User: How does the starting minibinder sit on O-methyltransferase MdmC?

Target: MEPVTAELIERIDACIEALFAPSDPVLARNIADAQAAGLPSFQVSPNQGRLLYLLAKLIGARRVLEIGTLGGYSATWLARALPADGLLVTLELNPRHAEVARRSLERAAITPRLDLRVGPAADSLRDLIRSAVPPFDLVFLDADKSGYVEYLGLVLELVRPGALILADNVIRHGLVIDPSPGDPNDAGAKAYNEAIASDPRLESLILPIVRARVDGLATSMVR

Starting design: DELEEDYRELIRLFEELKEKAGPEDRSRLFQFFFKLSDLFQEIDRAEAMADNSDADPEEYEELAERIQNRLRSVKEEMEEFLQ

Co-folded model of the target and the binder:
């Protein structure tokens, strides 16, 4: 039996991408535009983007909240899952990243309404709560891990029973098992995992995402 | 500025590690990747705070100091890894 090696994982990932992530010029353009603007390549993989899309479709999502826009790659996948009268709210700290994402989403001709908010995510979440907006069907956390527990608390005021809360980067190639001392992002991801495991309002699992870098998607359904 | 220069030095060191790393080093190298991703976001947050005239200067100084300490700590870990 062949051992699990980095080379085997890379071959499997390449095989999956060849089968399920064929040429998509809109997504390729999104990545290229972000790179040209100097943004790092921290977006989810095409396969992970498709997972977000399928989960949103499965629950019939109409209102989606994303925390952490970057160049708009995952936002494009999420928007594609929504009906034309749906809403994608996406939160981005950096106004330069937000502008790149806004232009890319416009070029992608997404059909739902886009509400891209710039600034600290906690402030935007508090504004949404204060505005008493209709609840979200799906929330995707993909921002600073040090804030995840705080964002969870705020997000729980913005969702309905049956909503999905997804959080990326919750394994971090093992750093959540053995966090670096004093590292707020390692500690934050670990604390998030413990919070969703113990919160009676949530039914949760972590889906391992095994690529060259091993990570995971925390998946929580609101009771 | 100073945080960005220190970060670029860390990126150069990381690229050196990638060139020298063997198969048994890959797990640690991938963990460094996540730390570099985190530091990018933290520096971006500090720079946004520095450009905000309403920001508390003491709060900025505390954040910048923490980021510098983490840059130094990660750099030391990378240098030890090369040993």
């Amino acid at each position: 039996m062949e051992p699990v090696t980095a080379e085997l994982i890379e071959r499997i990932d390449a095989c999956i991408e060849a089968l399920f992530a064929p040429s998509d010029p809109v997504l390729a353009r999104n990545i290229a535009d972000a790179q040209a603007a100097g943004l790092p390549s921290f977006q989810v993989s095409p396969n992970q983007g498709r997972l977000l899309y399928l989960l949103a479709k499965l629950i019939g999502a109409r209102r989606v909240l994303e925390i952490g826009t970057l160049g708009g790659y995952s936002a494009t996948w999420l928007a594609r899952a929504l009906p034309a009268d749906g809403l994608l709210v996406t939160l981005e700290l950096n106004p330069r990243h937000a502008e790149v994402a806004r232009r890319s989403l416009e070029r992608a001709a997404i059909t739902p309404r886009l509400d891209l908010r710039v600034g600290p995510a906690a402030d935007s979440l508090r504004d949404l709560i204060r505005s008493a907006v209709p609840p979200f069907d799906l929330v995707f956390l993909d921002a600073d891990k040090s804030g995840y527990v705080e964002y969870l608390g705020l997000v729980l005021e913005l969702v309905r029973p049956g909503a999905l809360i997804l959080a990326d980067n919750v394994i971090r190639h093992g750093l959540v098992i053995d966090p670096s001392p004093g590292d707020p992002n390692d500690a934050g991801a670990k604390a998030y995992n413990e919070a969703i495991a113990s919160d009676p309002r949530l039914e949760s699992l972590i889906l391992p995402i095994v690529r060259a870098r091993v990570d995971g998607l925390a998946t929580s359904m609101v009771r | 500025d100073e945080l960005e220069e220190d970060y670029r030095e860390l990126i150069r060191l990381f690229e050196e590690l990638k060139e020298k790393a063997g198969p048994e080093d890959r797990s640690r190298l991938f963990q460094f990747f996540f730390k570099l991703s985190d530091l990018f976001q933290e520096i971006d947050r500090a720079e946004a705070m520095a450009d905000n005239s309403d920001a508390d200067p003491e709060e900025y100084e505390e954040l910048a100091e923490r980021i510098q300490n983490r840059l130094r700590s990660v750099k030391e870990e990378m240098e030890e890894f090369l040993q």

Model: Its second helix lies across several target loops, with Phe30, Phe33, Phe34 and Phe40 packing among charged contacts. All structures and binding outcomes here are computed, not measured. Residues are the binder's unless marked as the target's.

User: Round 1 changes Phe30 and Phe40 to Leu, and Lys35 and Arg70 to Phe. The aromatics touch target residues including His173 and Phe42; both bases pair with target Asp183. What happens?

Model: The set is predicted to be damaging. No reliable pose emerges, perhaps because aromatic packing and salt bridges go together.

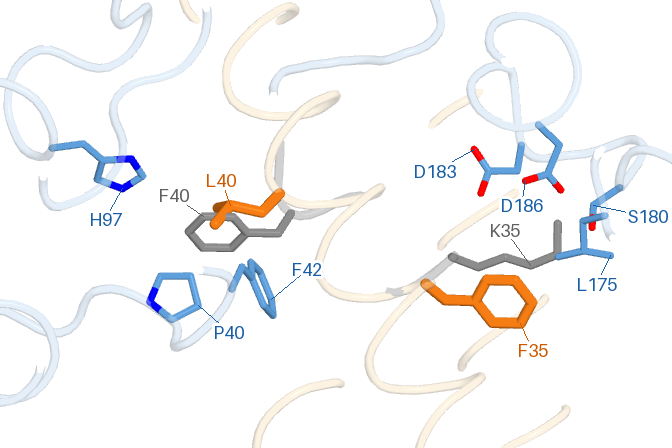
Phe40 to Leu and Lys35 to Phe near target Phe42 and Asp183, with old side chains gray, new ones orange and target residues blue. The close-ups each come from a single predicted structure, whose polar contacts are dashed; the text follows the consensus of the predictions, so the two can differ.

User: And Lys35 to Leu with Arg70 to Gln, at those same salt bridges?

Model: This is less likely to bind, by the model. Its placement is uncertain, and neither replacement offers the target's aspartates a positive charge.

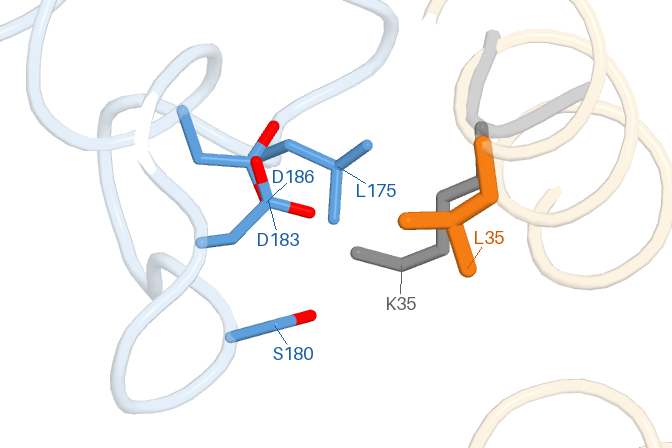
Lys35 to Leu, overlaid near target Asp183 and Asp186.

User: Round 3 tries Arg26 to Glu and Asp38 to Ser. Arg26 pairs with target Glu7 and Glu10, Asp38 with target Arg172.

Model: The pair is expected to reduce affinity. Docking is unresolved, but Glu26 might repel those glutamates.

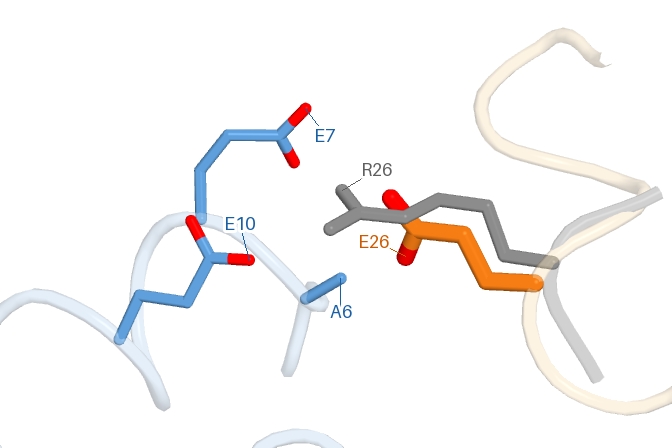
Arg26 to Glu, overlaid near target Glu7 and Glu10.

User: What about Phe30 to Trp, Phe34 to Gln, Lys35 to Tyr and Asp38 to Met? Both rings contact target His173 and Arg213; the others form salt bridges.

Model: Binding is less likely, by the model. Without a dependable pose, the cause stays open.

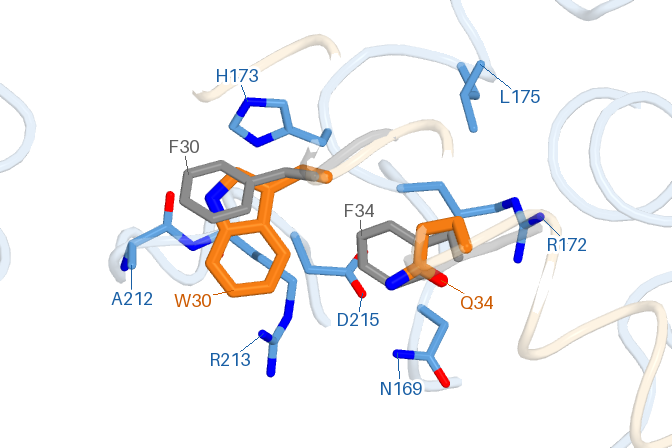
Phe34 to Gln and Phe30 to Trp, overlaid near target His173 and Arg213.

User: Round 5 takes three salt-bridging residues: Arg26 to Tyr, Lys35 to Glu and Asp38 to Gly.

Model: Together they are predicted to be damaging. No clear arrangement appears, though Glu35 could repel the target's aspartates.

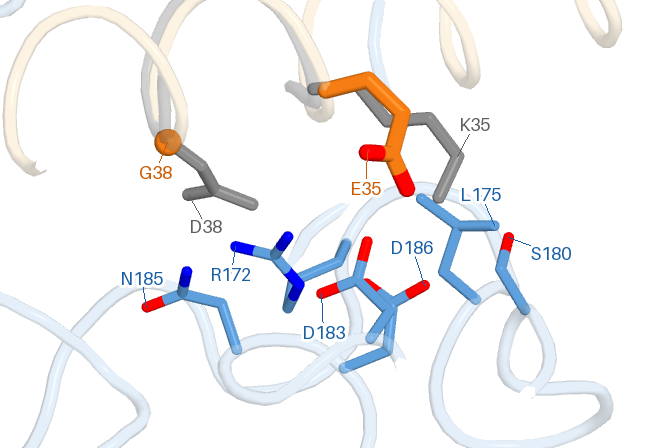
Asp38 to Gly and Lys35 to Glu, overlaid near target Arg172 and Asp183.

User: Next come Gln31 and Phe34 to Leu, Lys35 to Arg and Asp44 to Val. Gln31 and Phe34 touch target His173; Lys35 and Asp44 hydrogen-bond to target Ser180 and Asn94, respectively.

Model: These are expected to reduce affinity, so the start remains the current lead. The pose is doubtful, leaving no substitution individually to blame.

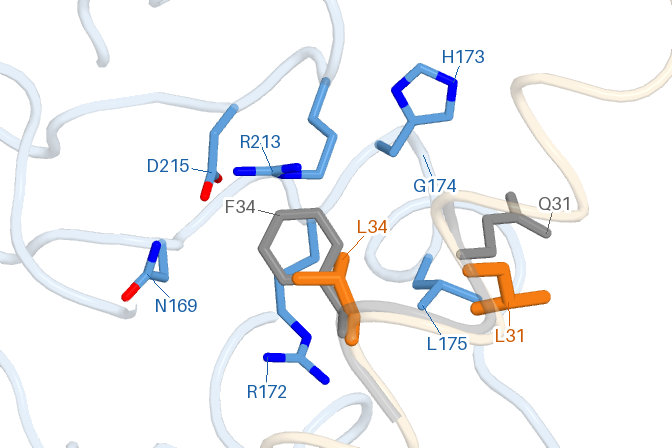
Phe34 and Gln31 to Leu, overlaid near target His173 and Leu175.

User: Round 7 has Phe33 and Ala48 to Tyr. Phe33 rests against target Phe42 and Arg213; Ala48 has no lasting contact.

Model: The pair is predicted to be advantageous and becomes the current lead. Tyr33 keeps its packing and hydrogen-bonds to target Arg213, while Tyr48 reaches target Leu93 and Pro120. Either could help.

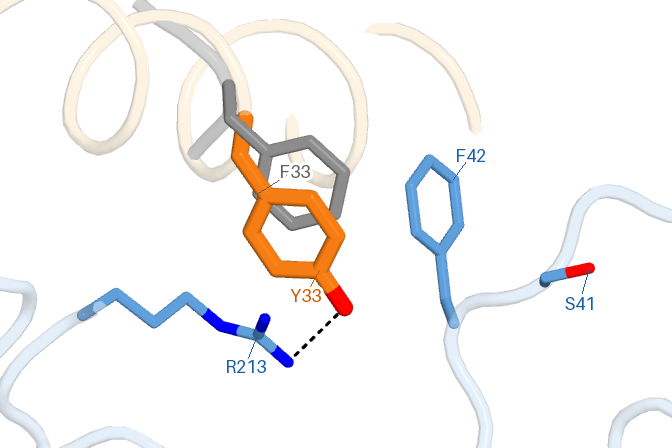
Phe33 to Tyr beside target Phe42 and Arg213.

User: How about Phe34 to Ile, Asp38 to Leu and Gln41 to Thr? The first two contact target Arg172; Gln41 now meets target Ala143 and Asp144.

Model: This is far less likely to bind, by the model. No convincing pose remains, possibly because both partners of target Arg172 change.

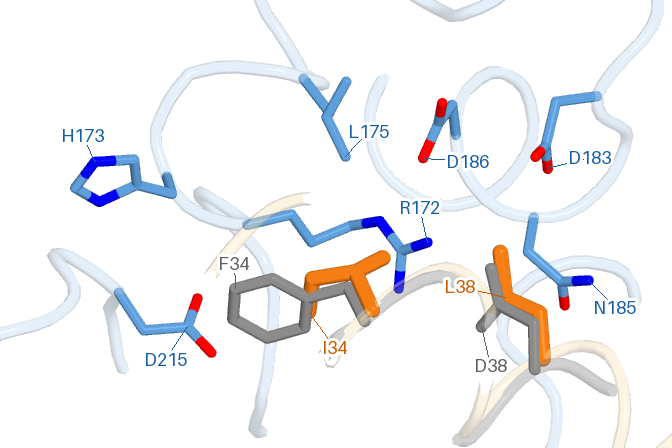
Phe34 to Ile and Asp38 to Leu, overlaid near target Arg172 and His173.

User: Round 9 makes Tyr7 to Phe, with Pro23 and Phe30 to Gly. Tyr7 grazes target Phe42, Pro23 grazes target Glu7, and Phe30 lies against target His173, Ala212 and Arg213.

Model: The combination is expected to enhance affinity and is carried forward. Phe7 settles against target Phe42, and Ser27 gains a backbone hydrogen bond to target His173. The glycines contact little, so the explanation is incomplete.

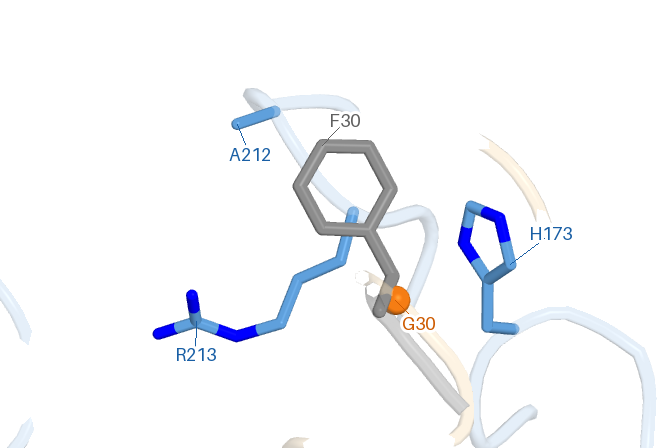
Phe30 to Gly beside target His173, Ala212 and Arg213.

User: And Ser37 to Asn with Tyr48 to Glu? Ser37 touches target Phe42; Tyr48 touches target Leu93 and Pro120.

Model: Both together are predicted to be tolerated, with little change, and the current lead stays. The same contacts persist, suggesting position 48 needs no ring.

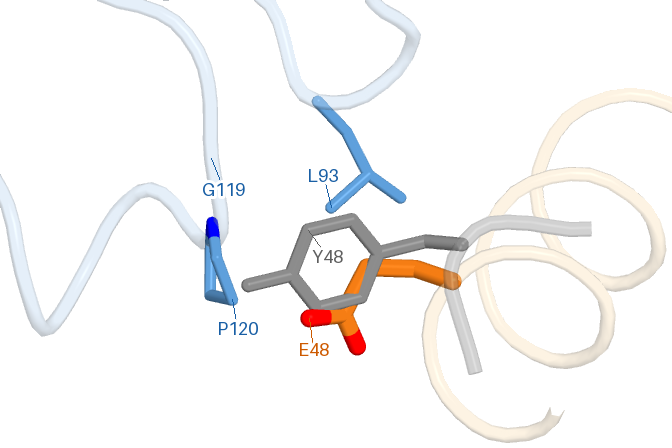
Tyr48 to Glu beside target Leu93 and Pro120.

User: Round 11 tries Phe7 to Ala, with Tyr33 and Glu42 to Asn. Both rings meet target Phe42; Glu42 brushes target Asn185.

Model: Expect a large reduction in affinity. Positions 7 and 33 both lose target Phe42, and Phe40 loses target Leu70 and His97, suggesting the aromatic cluster loosens.

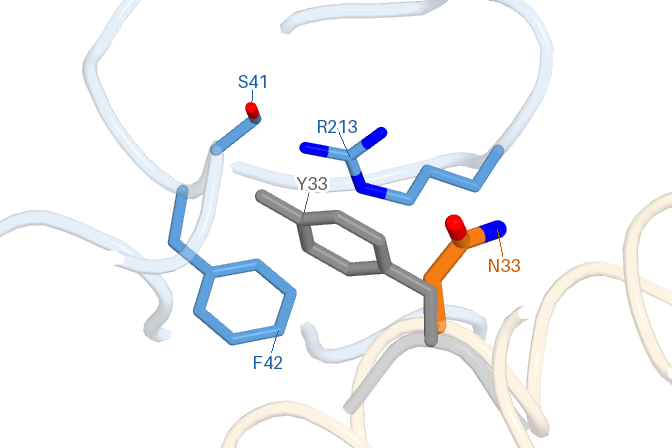
Tyr33 to Asn beside target Phe42 and Arg213.

User: What of Glu4 to Lys, Phe40 to Leu and Glu47 to Ala? Both glutamates pair with target Arg96; Phe40 contacts target Pro40, Phe42, Leu70 and His97.

Model: They are predicted to be damaging. Both salt bridges vanish and Leu40 misses target Leu70; either loss could matter.

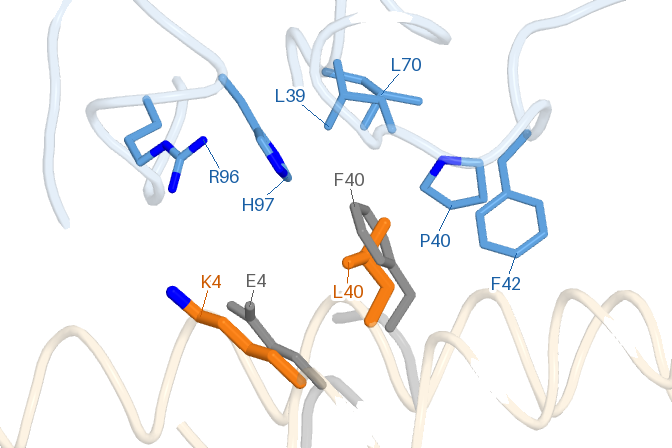
Phe40 to Leu and Glu4 to Lys near target Leu70 and Arg96.

User: Round 13 brings Arg26 to Tyr, Ser27 to Asp, and Gln31 and Ser37 to Lys. Arg26 pairs with target Glu10, Ser27 and Gln31 hydrogen-bond to target His173, and Ser37 touches target Phe42.

Model: This is more likely to bind, by the model, and becomes the current lead. Tyr26 nestles among target Ala6, Ile9, His173 and Ala212 through Val214, hydrogen-bonding to target Arg211's backbone. It may use room that Phe30 still occupies in round 5. Lys37 pairs with target Asp142 and hydrogen-bonds to target Asn169, so credit may be shared.

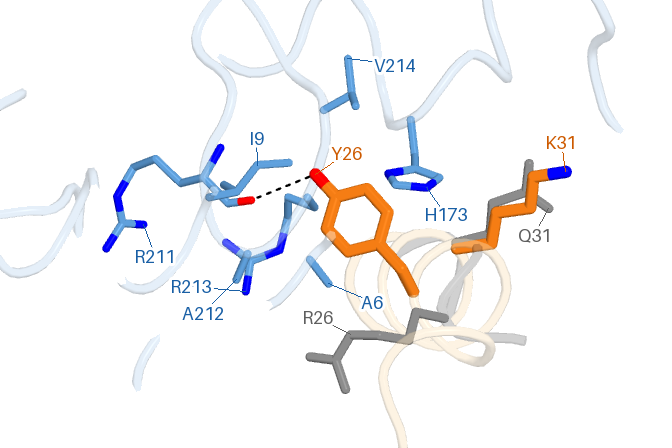
Arg26 to Tyr and Gln31 to Lys near target Ile9, His173 and Arg213.

User: Then Lys31 to His, Gln41 to Phe and Glu42 to Asn? These touch target His173, Asp144 and Asn185, respectively.

Model: The set is predicted to be tolerated, without displacing the current lead. His31 gains a hydrogen bond to target His173's backbone while Asn42 loses the one to target Asn185, perhaps an even trade.

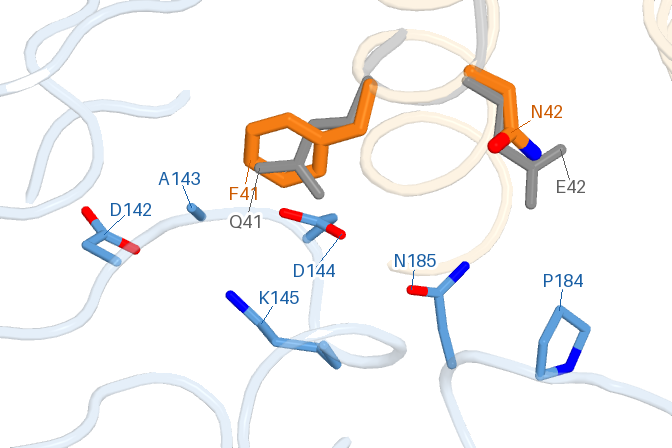
Gln41 to Phe and Glu42 to Asn near target Asp144 and Asn185.

User: Round 15 has Lys35 to Arg, Gln41 to Asp and Asp44 to Asn. Lys35 now lacks a stable partner, Gln41 meets target Ala143 and Asp144, and Asp44 hydrogen-bonds to target Asn94 near target Glu92.

Model: These are expected to enhance affinity and join the current lead. Arg35 reaches target Ser180, Asp183 and Asp186, while Asn44 keeps its hydrogen bond and probably relieves repulsion. Arg35 also appears in round 6, so context seems to matter.

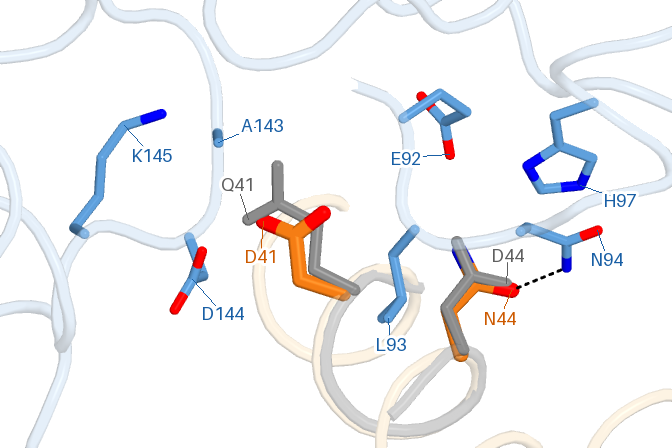
Asp44 to Asn and Gln41 to Asp near target Glu92, Asn94 and Asp144.

User: And Phe7 to His with Asp38 to Glu? Phe7 lies against target Phe42; Asp38 pairs with target Arg172.

Model: The pair is predicted to be severely damaging. Both interactions disappear. The longer Glu38 stays near target Asp183, plausibly keeping repulsion without the compensating salt bridge.

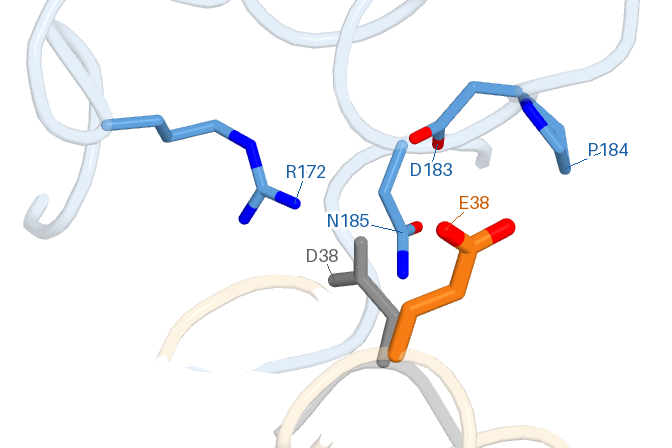
Asp38 to Glu beside target Arg172 and Asp183.

User: Round 17 tries Tyr26 to Arg, Tyr33 to Gln, and Leu36 and Phe40 to Glu. Tyr26 fills its site by target Ile9; the others touch target Phe42, Leu36 only lightly.

Model: Binding is far less likely, by the model. Arg26 regains target Glu10 but sheds most packing. Phe7 and Gln33 lose target Phe42, whose nonpolar ring probably suits the glutamates poorly.

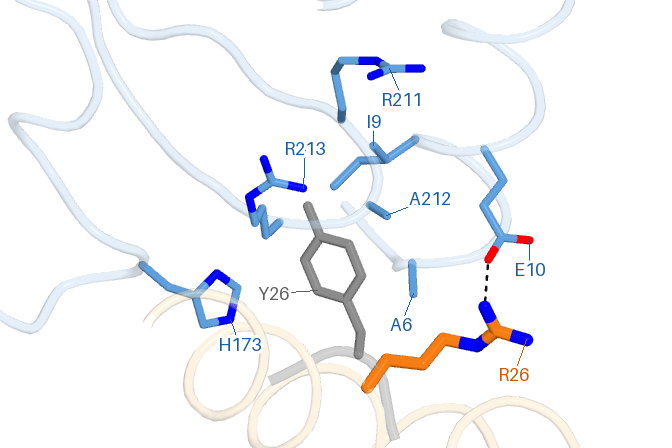
Tyr26 to Arg beside target Ile9, Glu10 and Arg213.

User: What about Tyr26 to Arg, Leu36 to Val and Lys37 to Glu? Tyr26 and Leu36 sit as before; Lys37 pairs with target Asp142.

Model: This is expected to reduce affinity. Arg26 again trades broad packing for a salt bridge, and Glu37 loses target Asp142 and Asn169. Both plausibly contribute.

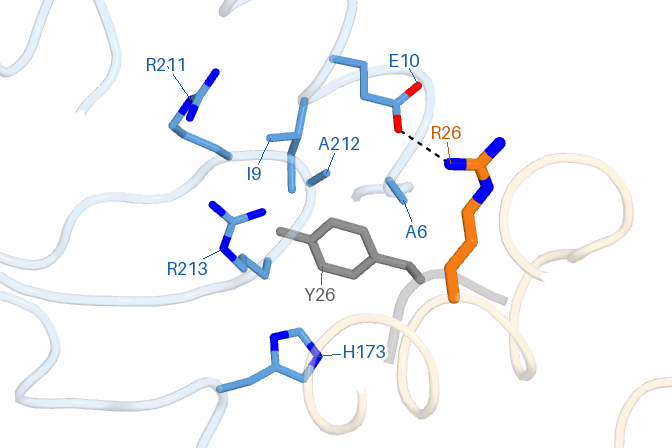
Tyr26 to Arg beside target Ala6, Glu10 and His173.

User: Which design is best overall?

Model: The round 15 design, which accumulates the substitutions of rounds 7, 9, 13 and 15. It has a confidently modelled interface and is far more likely to bind than the start, by the model.

Final design: DELEEDFRELIRLFEELKEKAGGEDYDRLGKFYFRLKDLFDEINRAEYMADNSDADPEEYEELAERIQNRLRSVKEEMEEFLQ

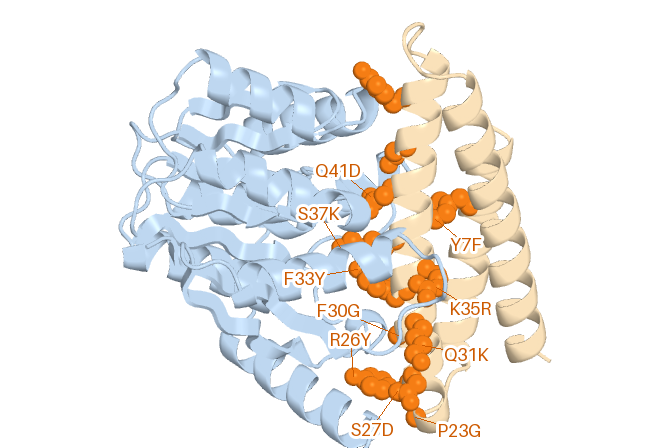
The final complex, with the target pale blue, the binder pale orange and side chains differing from the start as orange spheres.

User: What does this target want from a binder?

Model: The predictions favor aromatics at 7, 33 and 40 around target Phe42, Phe34 against target Arg172 and His173, and Tyr26 by target Ile9, with Gly30 possibly making room. They favor Arg35 facing target Asp183 and Asp186, Lys37 facing target Asp142, short Asp38 facing target Arg172, and neutral Asn44 by target Asn94. Positions 31, 41 and 48 look more permissive.

They disfavor stripping rings from the cluster around target Phe42, reversing charges at 35 or 37, and replacing Asp38. Because every round combines substitutions, each individual preference remains an inference.